Q: How does this 66-residue minibinder sit on its target, an alpha/beta hydrolase family protein from Burkholderiales?

Target: MARQILFIDGVGGKRYMRGALVRYFERHGYTVHCFDYLASRQSLDAIKQNLMHALSQAAQRGEYSVIGYSFGGVLLRMLWNEISSAAIQPSKVVLLASPIGAMRLGARLRDWRIYRLLCGECGQFAADRAQMATLTMPTVPTACVYGTWPWLGALGILFGFGFAHDGMVAAQEAAPPAPWPAIAVSASHAFIPSNPMALDAIGNWLTATH

Starting design: MSYRERADREIRRRGLVYIGFRFSDEPAPNDLYIVRRSRRDRRVLYVSYRDGRLYLYDSSFRLIES

Here is the predicted structure of the unmutated complex.
Amino acid sequence: MARQILFIDGVGGKRYMRGALVRYFERHGYTVHCFDYLASRQSLDAIKQNLMHALSQAAQRGEYSVIGYSFGGVLLRMLWNEISSAAIQPSKVVLLASPIGAMRLGARLRDWRIYRLLCGECGQFAADRAQMATLTMPTVPTACVYGTWPWLGALGILFGFGFAHDGMVAAQEAAPPAPWPAIAVSASHAFIPSNPMALDAIGNWLTATH
Amino acid sequence: MSYRERADREIRRRGLVYIGFRFSDEPAPNDLYIVRRSRRDRRVLYVSYRDGRLYLYDSSFRLIES
Repeated sequence: MARQILFIDGVGGKRYMRGALVRYFERHGYTVHCFDYLASRQSLDAIKQNLMHALSQAAQRGEYSVIGYSFGGVLLRMLWNEISSAAIQPSKVVLLASPIGAMRLGARLRDWRIYRLLCGECGQFAADRAQMATLTMPTVPTACVYGTWPWLGALGILFGFGFAHDGMVAAQEAAPPAPWPAIAVSASHAFIPSNPMALDAIGNWLTATH
Repeated sequence: MSYRERADREIRRRGLVYIGFRFSDEPAPNDLYIVRRSRRDRRVLYVSYRDGRLYLYDSSFRLIES
């Protein structure tokens, strides 16, 4: 049986930023396929169409799991009804530091010109409470893994003290509704894909019997 | 006594060790925290604290103690 993972990267994702995750799962016998996109240059509709194609290809190769990192998890949830209707859904999902609802940081920055240029329509979607509220959780076994280390100085100050956060996504924003498990790790948003405890938790979820 | 303090006490009573982060003051009901049986034990377990009780899960997410 081929063990395959489709990794859906976040806004601004780069191939070299996910290297530890890819190496970890390749060492554990998985083939890892990565999906990335240019939020600054592609429309949200174009990104969704390309992701739909990548999901179709993964399903054609056989049983697969999805790791949705940050906005990548949001993209999966936008397409969930379509992939379920087409019977091409993954067997398992991990949402890695992925906002379940609208991000506080995005809401504060959504009108800034630099934010709009770099994050595009993806960033506007993530900041919009009404749009994020339309998204359901995947209907297959799904775990959420989120970070609690507010490393990045100025960004940590913007969230304020008293709430756990990874420097971009507050813990409450990444924690799912019941019954899905939410696994907390001490990691920042940018580095959670290389965090050993996060990778172990993802691996444990992907191998568990549900 | 706060939720975190009660959870921390139960973790210590069982001799478990947090890996990375303690319980927050505002946990979700489905939160799992990573623990080990000792600092030297590499095998990870998952724990939640609900209704005054700890629930301990193995690496396959099966309940093993409550």

A: Structures and binding outcomes here are all computed, not measured. The binder's first strand pairs with a target strand, its Leu32 making backbone hydrogen bonds to target Ala182 and Ala184. Binder Leu32, Ile34, Tyr46 and Phe61 gather around target Ile183. Each step is compared with the baseline, the best design so far.

Q: True or false: F61M would favor binding.

A: False; predicted binding is far weaker. The binder's loop residue Phe61 rests against target Ile183, Asn204 and Trp205, and methionine yields no reliable pose. A flexible chain may replace that ring poorly.

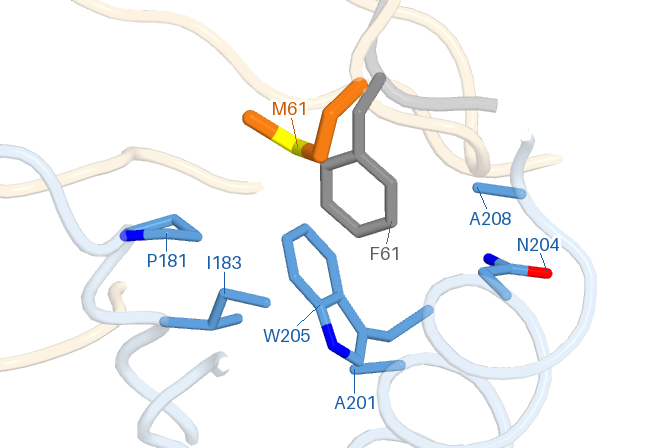
F61M overlaid on the earlier pose near target Ile183, Asn204 and Trp205, with the old side chain gray, the new orange and target residues blue. Each close-up shows one of several predicted models, with close polar atoms joined by dashes; the description keeps to bonds found in a majority of the models.

Q: Would L32V with Y33F hurt the binder's grip?

A: Yes, the modelled grip weakens. In the first strand, Leu32 contacts target Pro181 and Ile183, and Tyr33 meets target Ala184. The variant's placement is uncertain, and neither substitution can be singled out.

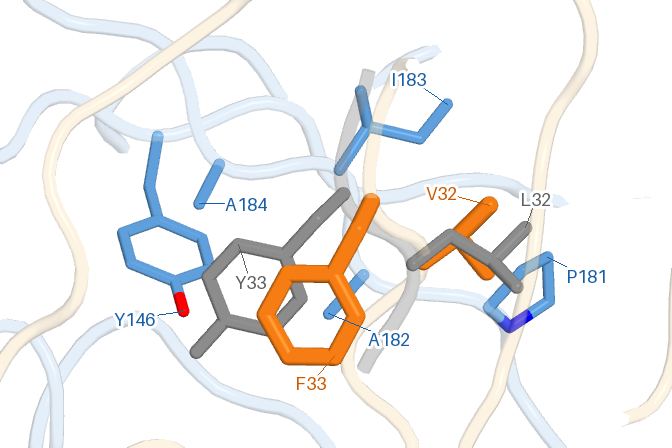
L32V and Y33F beside target Pro181, Ile183 and Ala184.

Q: Is I34P stronger or weaker than the baseline?

A: Neither; it is predicted to be about on par. Binder Ile34 lies against target Ile183 and Met197, whereas proline only grazes Ala184 and Met197. The contacts don't explain this tolerance. Isoleucine stays.

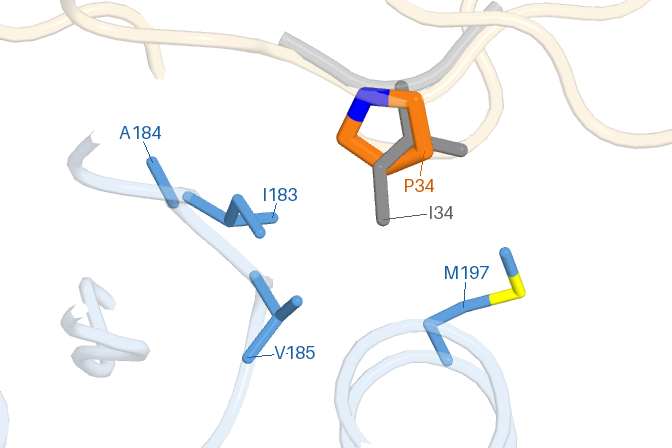
I34P near target Ile183, Ala184 and Met197.

Q: Does F61L improve affinity?

A: No, predicted affinity drops sharply, and no convincing pose emerges. Leucine, like methionine, is hydrophobic, so the patch by target Trp205 seems to need phenylalanine's size or flat shape too.

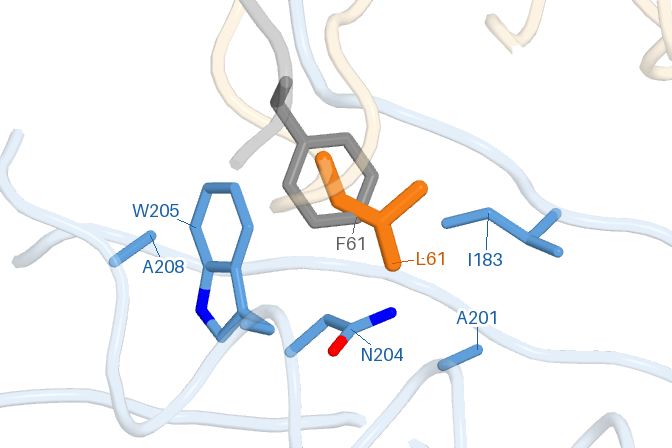
F61L beside target Ile183, Asn204 and Trp205.

Q: True or false: Y46R would favor binding.

A: False; it is expected to disfavor binding greatly. Tyr46, in the binder's second strand, touches target Ile183 and Ala201 and hydrogen-bonds to Asn204. Arginine leaves the pose unresolved, perhaps because it cannot supply both ring and hydroxyl.

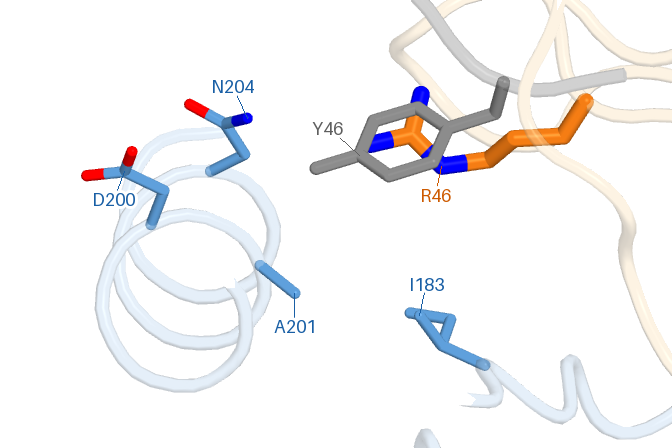
Y46R near target Ile183, Ala201 and Asn204.

Q: Would F21A hurt the grip?

A: No, the predicted grip improves greatly. The binder's loop residue Phe21 only brushes target Thr148, while alanine settles against Ala184 and Val185. A small side chain probably lets the loop approach. F21A joins the baseline.

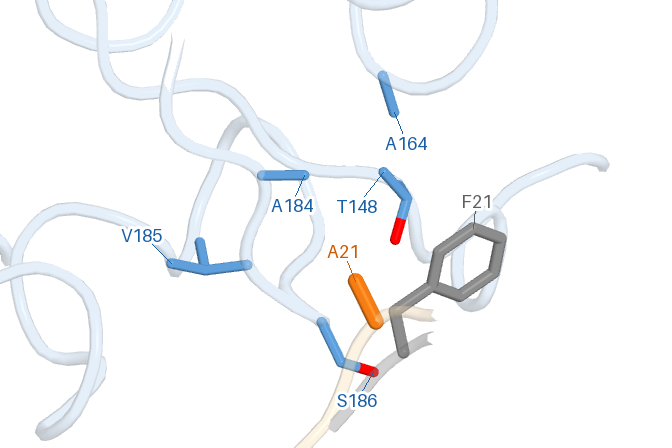
F21A beside target Thr148, Ala184 and Val185.

Q: Is Y33V stronger or weaker than that baseline?

A: Stronger, by prediction, and it is kept. Binder Tyr33 leans on target Ala184, whereas valine has no lasting target contact. The contacts don't explain the gain, though valine's preference for strands may help.

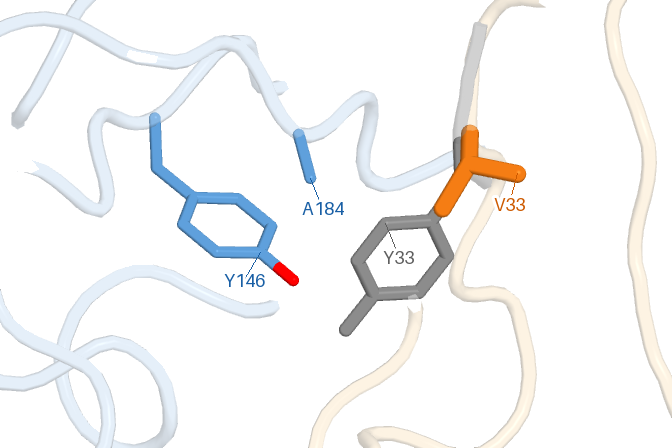
Y33V near target Tyr146 and Ala184.

Q: Does E26K with Y46S improve affinity?

A: No, computed affinity falls steeply, with no dependable pose. The binder's loop residue Glu26 has no consistent contact to lose, while serine removes the ring that meets target Ile183 and Ala201. That loss is the likelier cause, given Y46R, but it isn't isolated.

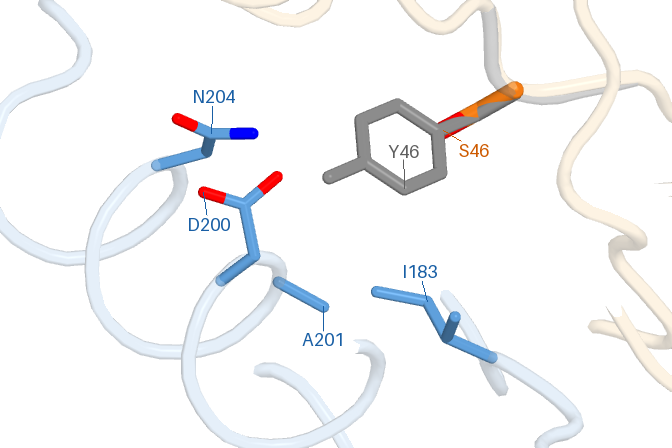
Y46S overlaid on the earlier pose near target Ile183, Ala201 and Asn204.

Q: True or false: A21E would favor binding.

A: False; modelled binding is much weaker. Glutamate keeps alanine's contacts with target Thr148 and Val185, loses Ala184 and gains a hydrogen bond to Ser186. As with phenylalanine, size may be the trouble.

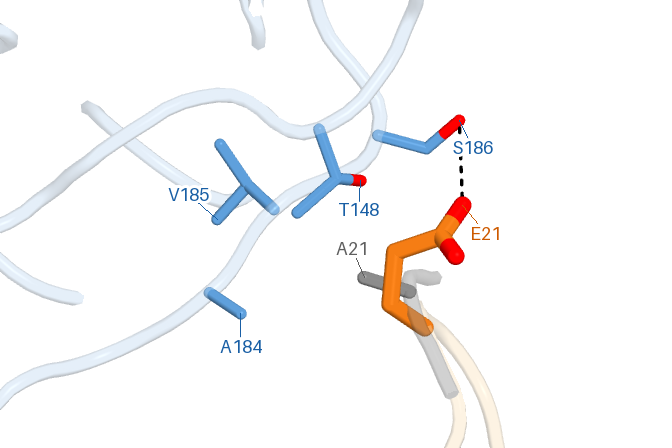
A21E beside target Thr148, Val185 and Ser186.

Q: Would N30V hurt the grip?

A: Yes, the predicted grip weakens greatly. In a binder loop, Asn30 hydrogen-bonds to the backbone of target Trp180 and pairs backbones with Ala182. Valine touches both without those bonds. Their loss may matter here, although binder Ala21 gains a backbone hydrogen bond to target Ser186.

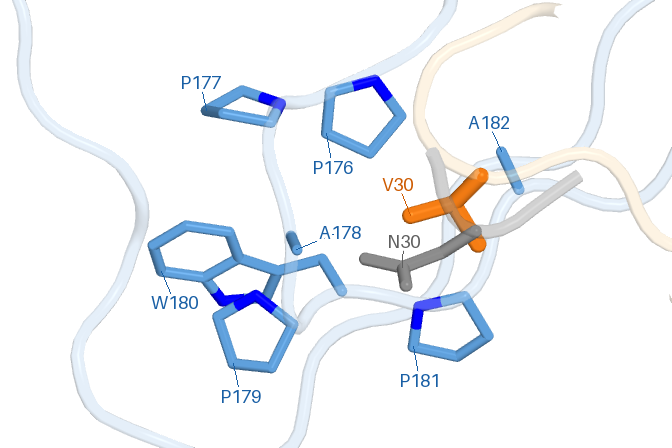
N30V near target Ala178, Trp180 and Ala182.

Q: Is L32K with S59L stronger or weaker?

A: Far weaker, in the prediction. Lysine preserves the strand pairing but loses leucine's contact with target Ile183, and binder Ala21 loses target Thr148. Binder loop position 59 only skims target Asn204 either way. Lost hydrophobic packing is a plausible cause, but the substitutions aren't separated.

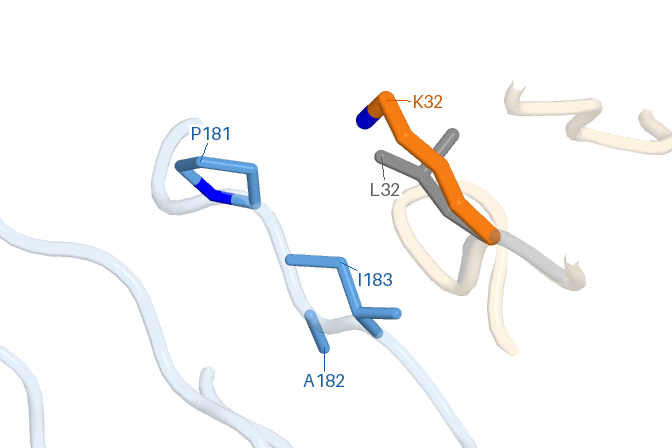
L32K beside target Pro181, Ala182 and Ile183.

Q: Does I34F improve affinity?

A: No, expected affinity drops sharply. Isoleucine fits against target Ile183 and Met197, while the phenylalanine variant cannot be placed with confidence. Since proline is tolerated on an earlier baseline, excess bulk may be responsible.

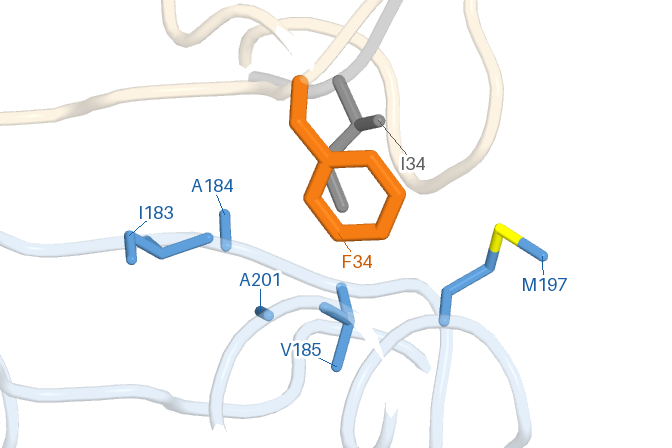
I34F near target Ile183 and Met197.

Q: True or false: E26A would favor binding.

A: False; predicted binding is about unchanged, so Glu26 stays. Alanine grazes target Gln172, where glutamate has no stable contact. Binder Pro29 gains contacts with target Pro177 and Ala178, while binder Asn30 loses its Ala178 contact and Trp180 hydrogen bond. These shifts may cancel.

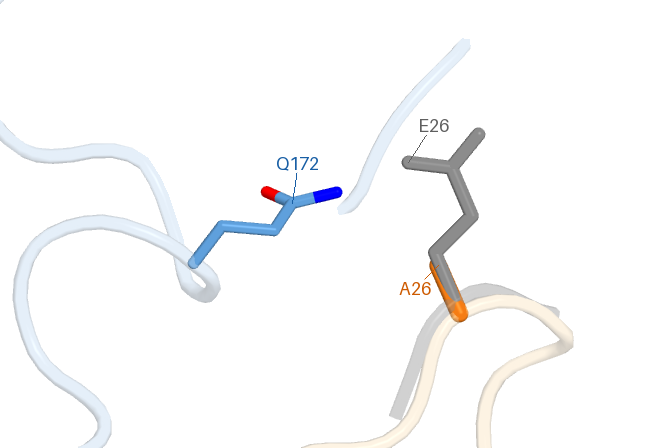
E26A beside target Gln172.

Q: Would I19N with D31P hurt the grip?

A: No, the modelled grip improves, and both are kept. Binder loop position 19 contacts target Met197 before and after. In the first strand, proline gives up Asp31's hydrogen bond to target Tyr146 and only brushes Tyr146 and Ala182. Binder Asn30 loses its bonds to target Trp180 and Ala182, and binder Ala21 loses target Thr148. These losses don't explain the gain, and neither substitution can take the credit alone.

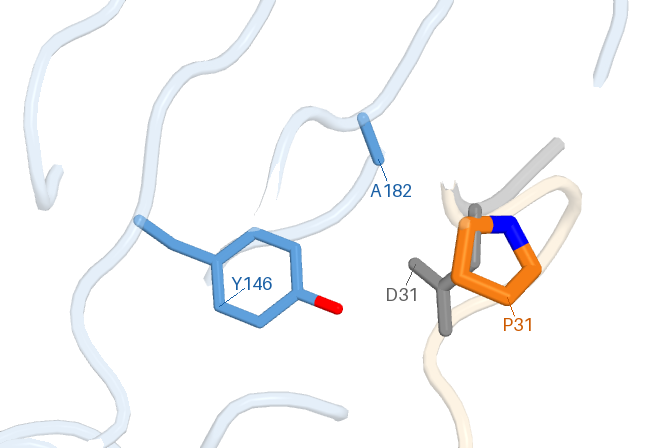
D31P near target Tyr146 and Ala182.

Q: Is V44R stronger or weaker?

A: Weaker, as predicted from its structure. The binder's loop residue Val44 scarcely reaches target Asn204, whereas arginine lies against Met197. Placing a charge by that hydrophobic side chain may cost more than the contact returns.

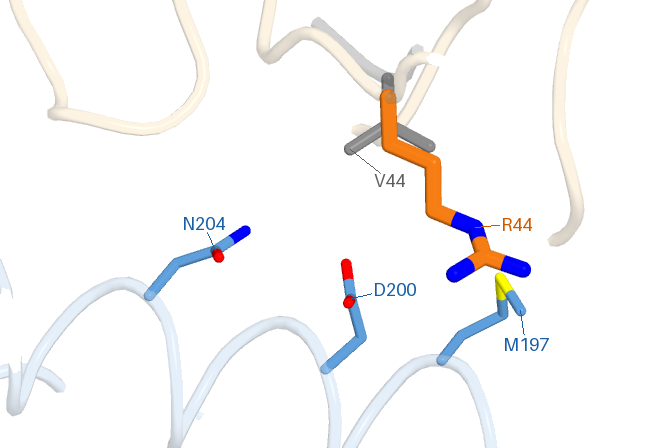
V44R beside target Met197, Asp200 and Asn204.

Q: Which design is best overall?

A: The one carrying I19N, F21A, D31P and Y33V: MSYRERADREIRRRGLVYNGARFSDEPAPNPLVIVRRSRRDRRVLYVSYRDGRLYLYDSSFRLIES

It is predicted to bind far better than the start, with a confidently modelled interface.

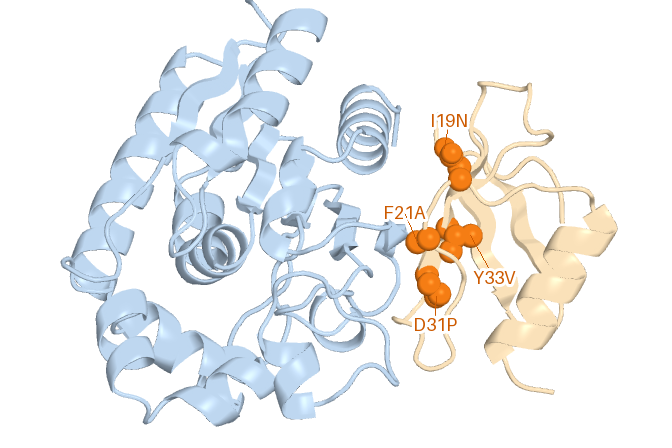
The final complex, with the target pale blue, the binder pale orange and side chains that differ from the start as orange spheres.

Q: What does this target want from a binder?

A: The predictions favor a strand paired with target Ala182 and Ala184, and hydrophobic side chains around target Ile183. On the binder, that means leucine at 32, a compact residue such as isoleucine at 34, tyrosine at 46 to hydrogen-bond with target Asn204, and phenylalanine at 61 against target Trp205. They also favor small alanine at binder position 21, valine at 33, asparagine over valine at 30, and Asn19 with Pro31 as a pair.

They disfavor removing the binder's rings at 46 or 61, adding bulk at 21 or 34, and placing arginine at 44 or, less certainly, lysine at 32.